# Substitutions in a nanobody designed against oxalate decarboxylase OxdD

The target is archaeal oxalate decarboxylase OxdD, possibly a single domain of it.

Target sequence: MRVNQIENGLDLTKDAQNMAAIYDTSLEPGKGIELHFHPELEEIYYVLSGYGIMTIGDEKQEISRYDVVYIPELAPHTLFNSGNVPLRFITLSVKVKRDQRKF

Starting nanobody sequence: QVQLVESGGGLVQAGGSLRLSCAASGRVSDSFVYGWYRQAPGKQRELVAAIVSKGYTAYGDFVKGRFTISRGNAKNTVYLQMNSLSVEDTAVYYCAALDPSLYSSATLSPSSMTYWGQGTQVTVSS

Backbone model:
């Protein structure tokens, strides 16, 4: 059993078979994550508090506390804090097997 | 090395349509990310549209459903279909590409793209 205390995140790639990282992120009001995508990773966001606008590809949806967002491998995505309080969320990143990916 | 060659630019009346093409050659793969970027005089280069493998797309906010990025049947060709053009769409349009296998994460900002074409002028007259 391993127990780690993290400040912002933990890289798991050297220790885990499939899990790549976990992050605890806080976005101040009016801040966001730049539009990006992940080769070879899929992710979830689990919202702990606050409000945001989640964009994945050409889809937009408002998200808030206790929402879980699935982000597929290669999907361009961005998140914007549309509220007036910090938007805090957990990210879990998981490797996708390269040889089994379809294009 | 990868070379990108744009074509299809020109003069078009407002409300009209134009289709841009980008031919990629060299050391490309099916996993490459392609994007269209534009730069108007005095403005910064900005994302118009991008296409990632598995067919995921992204568009700049100003596109508002008017443009569509697609891959051609030839795996090394990318298109931008531009409809309902207005004078604000006047710019040089650039094709760009990125090999995503080299990164664990990549943005679609112009600074993230590795390869650039020379650009094609699109001019929309009123």
């Amino acid at each position: 059993m391993r127990v780690n205390q993290i400040e912002n995140g933990l890289d798991l790639t050297k220790d885990a078979q499939n899990m790549a990282a976990i992050y605890d992120t806080s976005l101040e009001p009016g801040k966001g994550i730049e539009l990006h995508f992940h080769p070879e990773l899929e992710e979830i966001y689990y919202v702990l508090s606050g409000y945001g606008i989640m964009t994945i590809g050409d889809e937009k949806q408002e998200i808030s506390r206790y929402d879980v967002v699935y982000i597929p491998e290669l999907a361009p995505h961005t998140l914007f804090n549309s509220g007036n309080v910090p938007l805090r969320f957990i990210t879990l990143s998981v490797k996708v097997k390269r040889d089994q990916r379809k294009f | 090395q990868v070379q990108l060659v744009e074509s299809g630019g020109g003069l078009v009346q407002a409300g009209g349509s134009l289709r841009l093409s980008c031919a990629a050659s060299g050391r490309v793969s099916d996993s490459f990310v392609y994007g269209w970027y534009r730069q108007a005089p005095g403005k910064q280069r900005e994302l118009v549209a991008a296409i990632v493998s598995k067919g995921y797309t992204a568009y700049g906010d100003f596109v508002k459903g008017r443009f569509t990025i697609s891959r051609g049947n030839a795996k090394n060709t990318v298109y931008l279909q531009m409809n309902s053009l207005s004078v604000e769409d006047t710019a040089v349009y650039y094709c760009a590409a990125l090999d995503p296998s080299l990164y664990s994460s990549a943005t679609l900002s112009p600074s993230s793209m590795t390869y650039w074409g020379q650009g094609t002028q699109v001019t929309v007259s009123s």

All structures and outcomes described here are computed, with each effect judged at a predicted interface rather than measured.

## A106V

The A106V substitution in the binder's CDR3 is predicted to be beneficial. Like alanine, valine makes a backbone-to-backbone hydrogen bond with target Phe37 and rests against that residue, but it also reaches target Pro39. The added nonpolar contact plausibly explains the gain. Elsewhere, binder Ala58 picks up target Leu35, while binder Leu98, Pro100 and Ser105 lose their respective interactions with target Phe37, Pro39 and His38. This mutant replaces the starting design as the baseline.

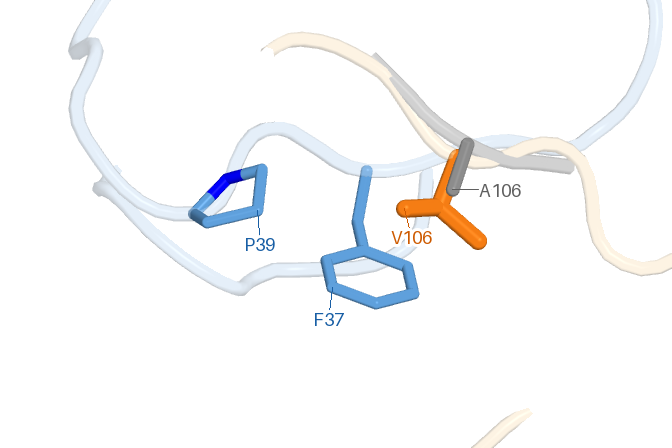
A106V beside target Phe37 and Pro39, with the old side chain in gray, the new one in orange and target residues in blue. Only one of the repeated predictions is pictured each time, with dashes for its possible hydrogen bonds; some don't hold up in repeat predictions, and the text doesn't count them.

## S104Y and L108I

Together, S104Y and L108I in CDR3 are predicted to be neutral. Binder Tyr104 keeps the backbone hydrogen bond to target His38 and adds packing against target Glu40 and Leu41. Binder Ile108 reproduces what leucine does, pairing with the backbone of target Leu35 and contacting Leu35, Phe37 and Pro76. The extra contacts bring no net advantage, and neither substitution is kept.

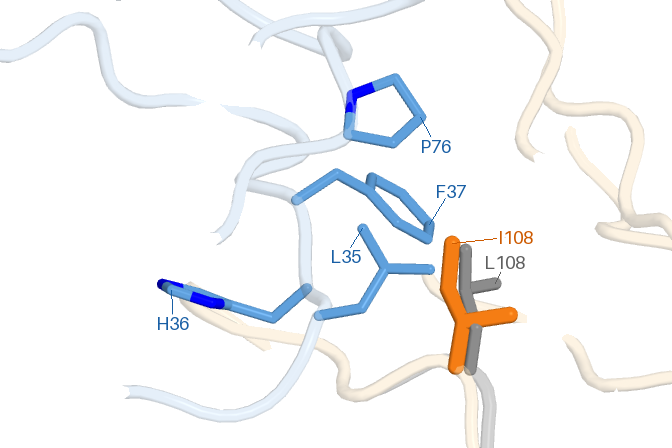
L108I among target Leu35, His36, Phe37 and Pro76.

## S104Y

On its own, S104Y leaves computed binding essentially unchanged. The backbone hydrogen bond to target His38 persists, and the tyrosine now leans on target Leu41. This suggests that the preceding pair does not conceal a gain from one substitution behind a loss from the other. The baseline retains Ser104.

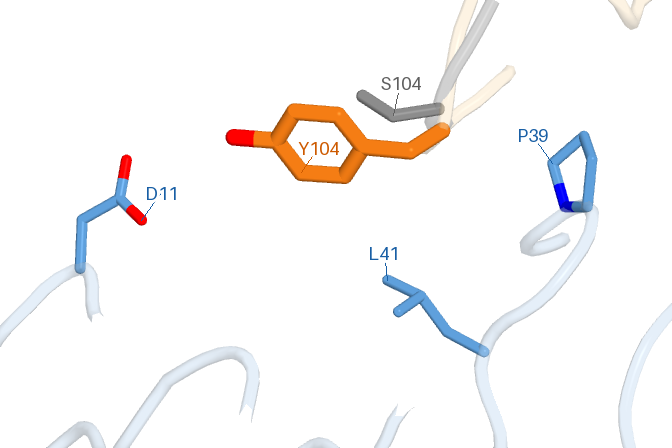
S104Y with target Asp11, Pro39 and Leu41.

## V106T

Computed binding goes down with V106T, and the nanobody can no longer be placed reliably on the target. Threonine has nearly the shape of valine, with a hydroxyl in place of a methyl group. Since valine lies against target Phe37 and Pro39, a polar group so close to the backbone may suit that nonpolar surface poorly, though there is no trustworthy model to confirm it. Binder Val106 stays.

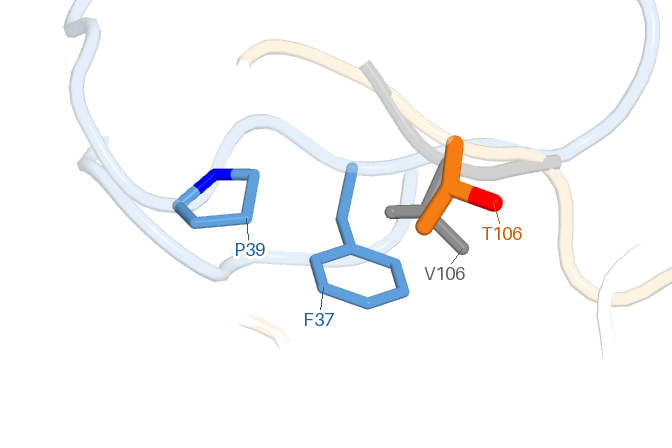
V106T shown with target Phe37 and Pro39.

## Y56W and S109R

Combining Y56W in CDR2 with S109R in CDR3 is predicted to be beneficial. Binder Tyr56 covers target Leu74, Ala75 and Pro76; the larger indole of tryptophan keeps these and extends to target Ile56, Gly57 and Pro72. Binder Ser109 only grazes target Glu34, whereas the long, positively charged arginine lies against it and forms a salt bridge. Binder Leu108 loses contact with target Pro76. Either the broader packing or the charge pair could supply the gain, and both substitutions enter the baseline.

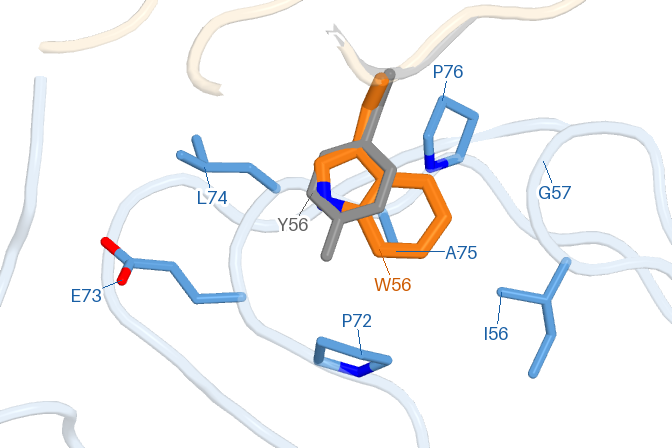
Y56W with target Ile56, Gly57 and the stretch from Pro72 to Pro76.

## V106G and R109Y

The mutant carrying V106G and R109Y is predicted to be strongly deleterious, and its docking is too uncertain for new contacts to be read. Glycine removes the side chain that meets target Phe37 and Pro39 and may loosen the loop, while tyrosine lacks the charge needed for a salt bridge to target Glu34. The two costs cannot be separated here, and the baseline stands.

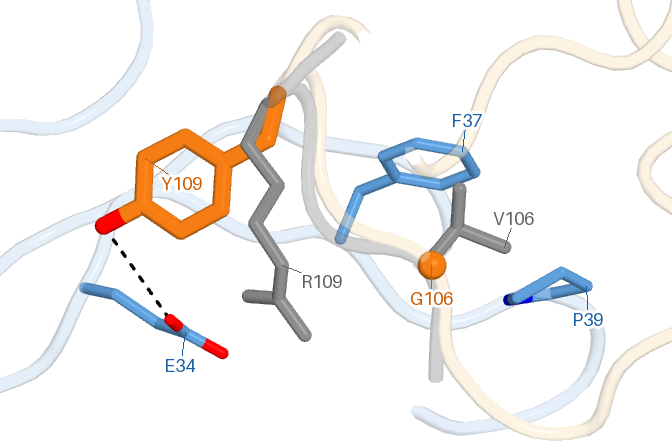
V106G and R109Y with target Glu34, Phe37 and Pro39.

## S31I and V106D

With S31I in CDR1 and V106D in CDR3, computed binding goes down sharply. Binder Ile31 just brushes target Phe103, where serine has no consistent partner. Binder Asp106 keeps the backbone bond to target Phe37, but trades packing on Phe37 and Pro39 for contact with His36 and a hydrogen bond to His38.

The nanobody also shifts. Its Val52 and Pro100 leave target Phe37 and its Ser104 loses the bond to target His38, while its Phe32 meets target Phe37 and Leu74 and its Tyr34 meets target Phe103. A carboxylate facing a nonpolar patch is a reasonable suspect, although neither substitution is tested alone. Both are dropped.

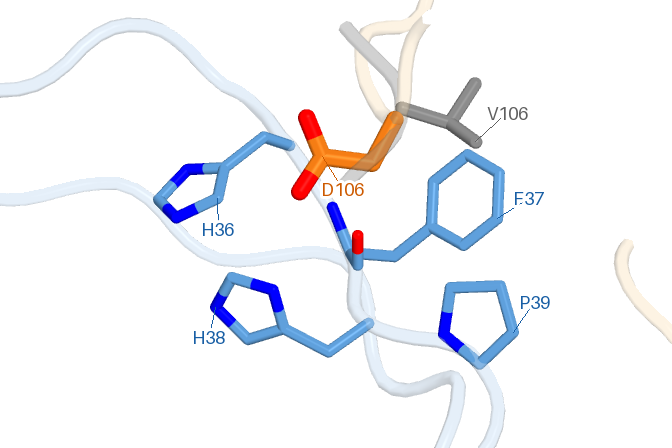
V106D with target His36, Phe37, His38 and Pro39.

## Y103V

Y103V, in the binder's CDR3, is predicted to be deleterious. Tyrosine and valine alike make only glancing contact with target Pro39, and the one loss elsewhere is between binder Ala58 and target Leu35. The local contacts do not explain the result; perhaps the tyrosine supports the shape of the loop. It remains in the baseline.

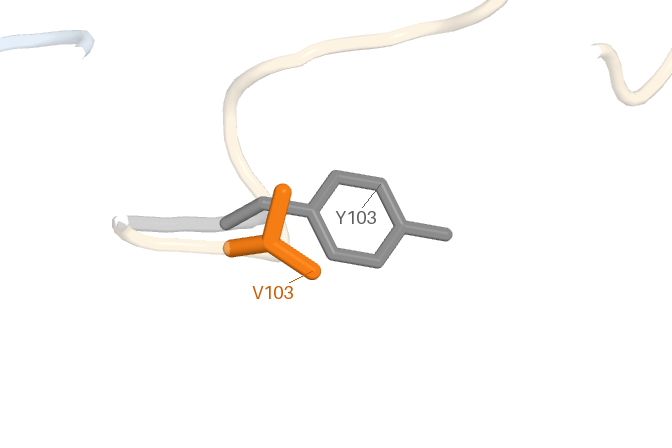
Y103V, with no target residue near enough to be drawn.

## S104Y and V106Y

Computed binding goes up when S104Y is combined with V106Y. Binder Tyr104 holds the backbone hydrogen bond to target His38 and adds contact with Glu40 and Leu41. Binder Tyr106 preserves valine's backbone bond to target Phe37 and its packing against Phe37 and Pro39, now with an aromatic ring, generally a good partner for phenylalanine and proline.

Because S104Y alone is neutral on an earlier baseline, Tyr106 or cooperation between the tyrosines may be responsible, but V106Y is not isolated. Both substitutions are carried forward.

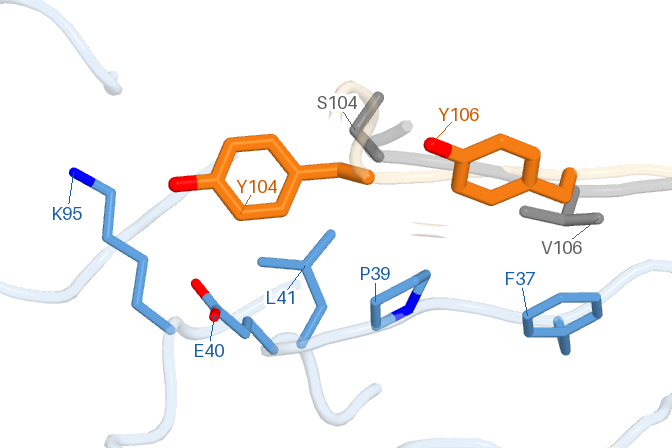
S104Y and V106Y with target Phe37, Pro39, Glu40, Leu41 and Lys95.

## P100L

The CDR3 substitution P100L is predicted to be strongly deleterious. Leucine keeps proline's contact with target Phe37 and adds Pro39; binder Leu98 also gains target Phe37, while binder Ala58 loses target Leu35. These changes hardly account for so large a drop. Proline restricts the backbone, so it may help hold CDR3 in a suitable conformation. The baseline keeps Pro100.

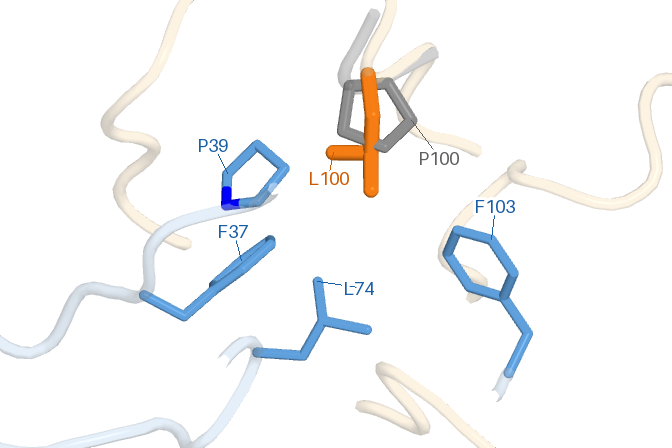
P100L with target Phe37, Pro39, Leu74 and Phe103.

## Y106L

Y106L sends computed binding down steeply. Leucine retains the backbone bond and packing with target Phe37 but does not reach Pro39. Around it, binder Pro100 switches from target Phe37 to Pro39, binder Arg109 adds packing on target Glu34, and binder Ala58 leaves target Leu35. Hydrophobicity alone appears insufficient at this position, where a shape that spans Phe37 and Pro39 seems to matter. Binder Tyr106 is retained.

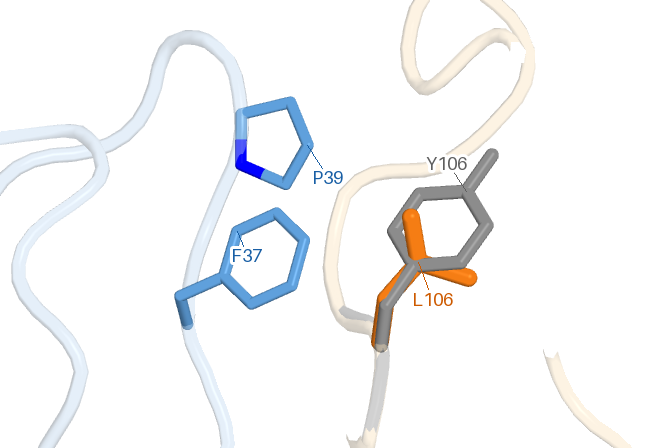
Y106L next to target Phe37 and Pro39.

## R109G

R109G is predicted to be neutral. The salt bridge to target Glu34 disappears, and glycine scarcely touches that residue. The charge pair therefore seems to contribute little, perhaps because water competes for both partners. This also points indirectly to binder Trp56 as the likelier source of the gain from Y56W and S109R. The baseline keeps Arg109.

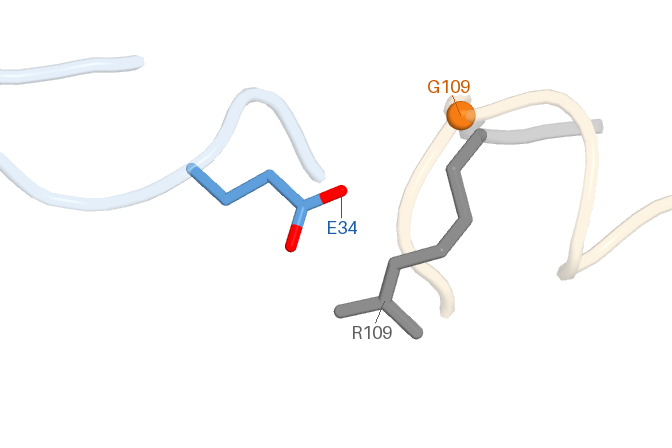
R109G opposite target Glu34.

## S105N and R109P

A large fall in computed binding follows S105N with R109P. Binder Ser105 only skims target residues His36 to Pro39, whereas asparagine lies against His38 and hydrogen-bonds to it. Binder Pro109 gives up the salt bridge to target Glu34, but glycine does so without penalty. Proline's backbone restriction or a poor fit of the asparagine could be the cause, and the contacts do not settle which. Neither is adopted.

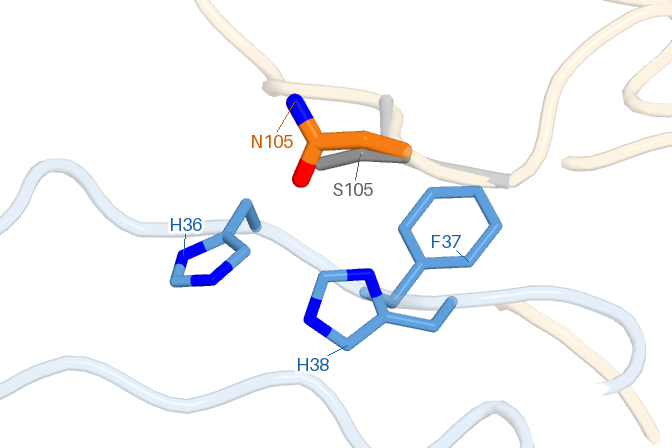
S105N with target His36, Phe37 and His38.

## T57S

Computed binding holds steady with T57S in CDR2. Threonine and serine both sit at the margin of the interface, in slight contact with target Gly57, Asp58 and Pro76, so the missing methyl group probably has little to do there. The baseline is unchanged.

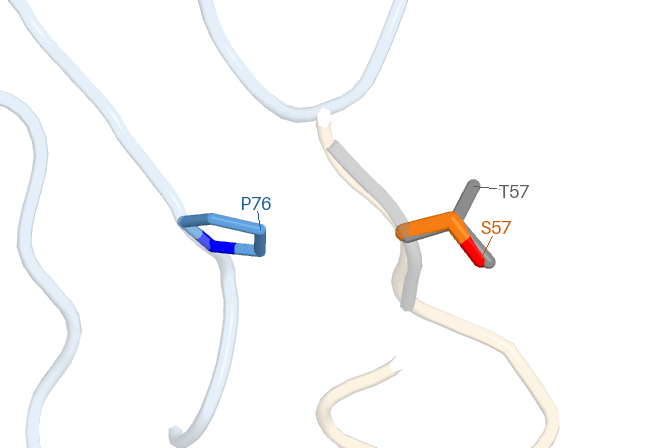
T57S near target Pro76.

## Y106N and L108G

Y106N together with L108G is predicted to be strongly deleterious, and no dependable arrangement of the complex emerges. In the baseline, binder Tyr106 covers target Phe37 and Pro39, and binder Leu108 covers target Leu35 and Phe37. A small amide and a glycine would strip away much of this nonpolar packing, although their separate shares are unknown. Both substitutions are discarded.

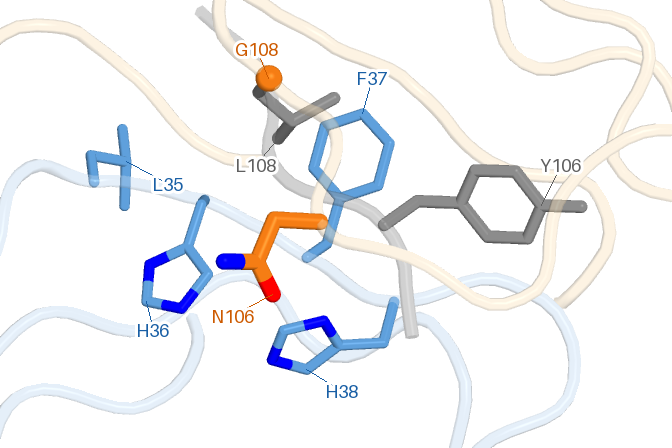
Y106N and L108G, with the old binder laid onto the new pose, beside target Leu35, His36, Phe37 and His38.

## Y104Q

Computed binding goes down with Y104Q. Glutamine maintains the backbone hydrogen bond to target His38 and the contact with Leu41, but loses Glu40. The tyrosine ring thus seems useful in this baseline, possibly through its reach to target Glu40, a contact also missing from the neutral S104Y single mutant. That contact is no guarantee, since the neutral pair with L108I has it. Binder Tyr104 stays.

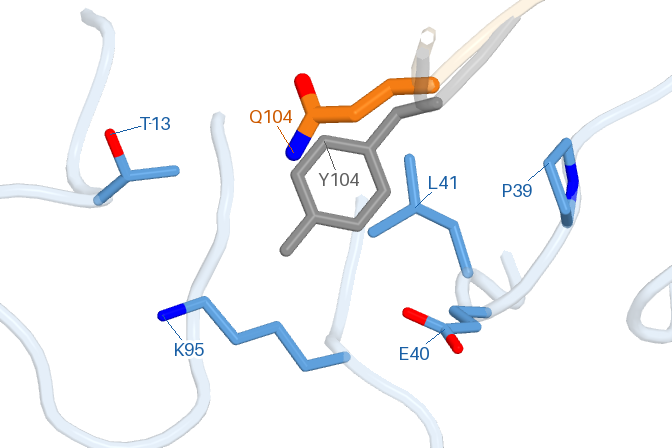
Y104Q with target Thr13, Pro39, Glu40, Leu41 and Lys95.

## V52I and Y104T

The pairing of V52I in CDR2 with Y104T in CDR3 is predicted to be deleterious. Binder Ile52 touches target Phe37, Leu74 and Pro76 just as valine does. Binder Thr104 keeps its interactions with target His38 and Leu41 but loses Glu40. Meanwhile, binder Lys54 gains target Leu74 and Phe103, binder Arg109 adds packing on target Glu34, and binder Ala58 loses target Leu35. The resemblance to Y104Q suggests that losing the ring is costly, though V52I may contribute. Neither is kept.

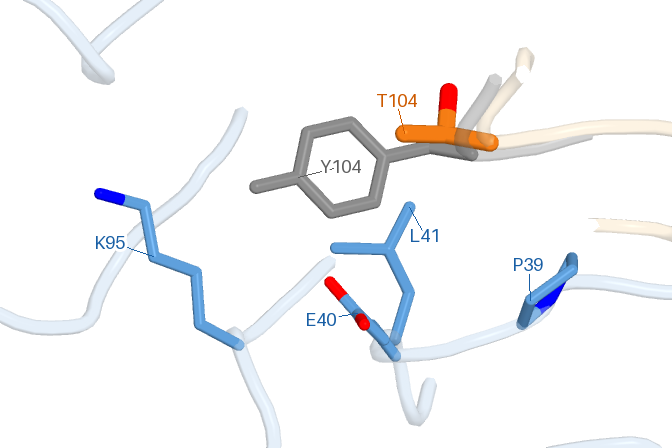
Y104T with target Pro39, Glu40, Leu41 and Lys95.

## The resulting design and what the predictions favor

The best design is the baseline established by S104Y and V106Y. It differs from the start by Y56W, S104Y, A106Y and S109R, its computed binding is far better, and its interface is modelled with confidence.

Final nanobody sequence: QVQLVESGGGLVQAGGSLRLSCAASGRVSDSFVYGWYRQAPGKQRELVAAIVSKGWTAYGDFVKGRFTISRGNAKNTVYLQMNSLSVEDTAVYYCAALDPSLYYSYTLRPSSMTYWGQGTQVTVSS

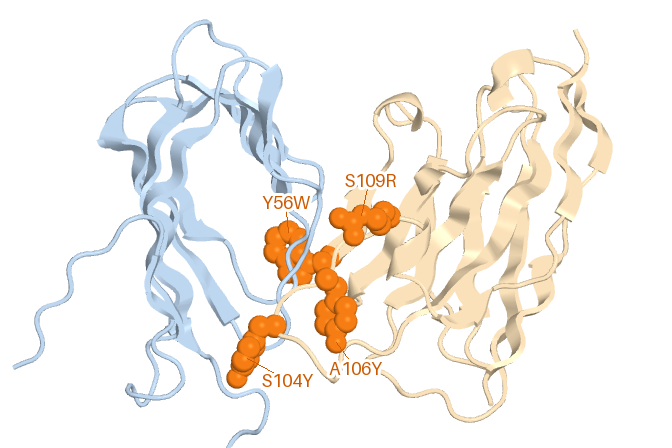
The whole final complex, with the target in pale blue, the binder in pale orange and the side chains that differ from the start as orange spheres.

The predictions favor a binder that surrounds target Phe37 with nonpolar and aromatic side chains, here Val33, Val52, Pro100, Tyr106 and Leu108. Binder position 106 does best when it also covers target Pro39, as valine and tyrosine do, while keeping its backbone bond to Phe37. Alongside Tyr106, binder position 104 favors tyrosine over glutamine, with a backbone bond to target His38 and packing against Glu40 and Leu41. In CDR2, a broad aromatic at binder position 56 appears to suit the target surface formed by Ile56, Gly57, Pro72 and Leu74 to Pro76.

The case for charge pairs is weaker: the bridge from binder Arg109 to target Glu34 is predicted to be dispensable, and that from binder Asp61 to target Lys60 is untested. The predictions disfavor threonine or leucine at binder position 106, and glycine, aspartate and asparagine there each belong to a strongly deleterious pair. They also favor leaving binder Pro100 and Tyr103 in place, since both seem to matter more than their direct contacts suggest.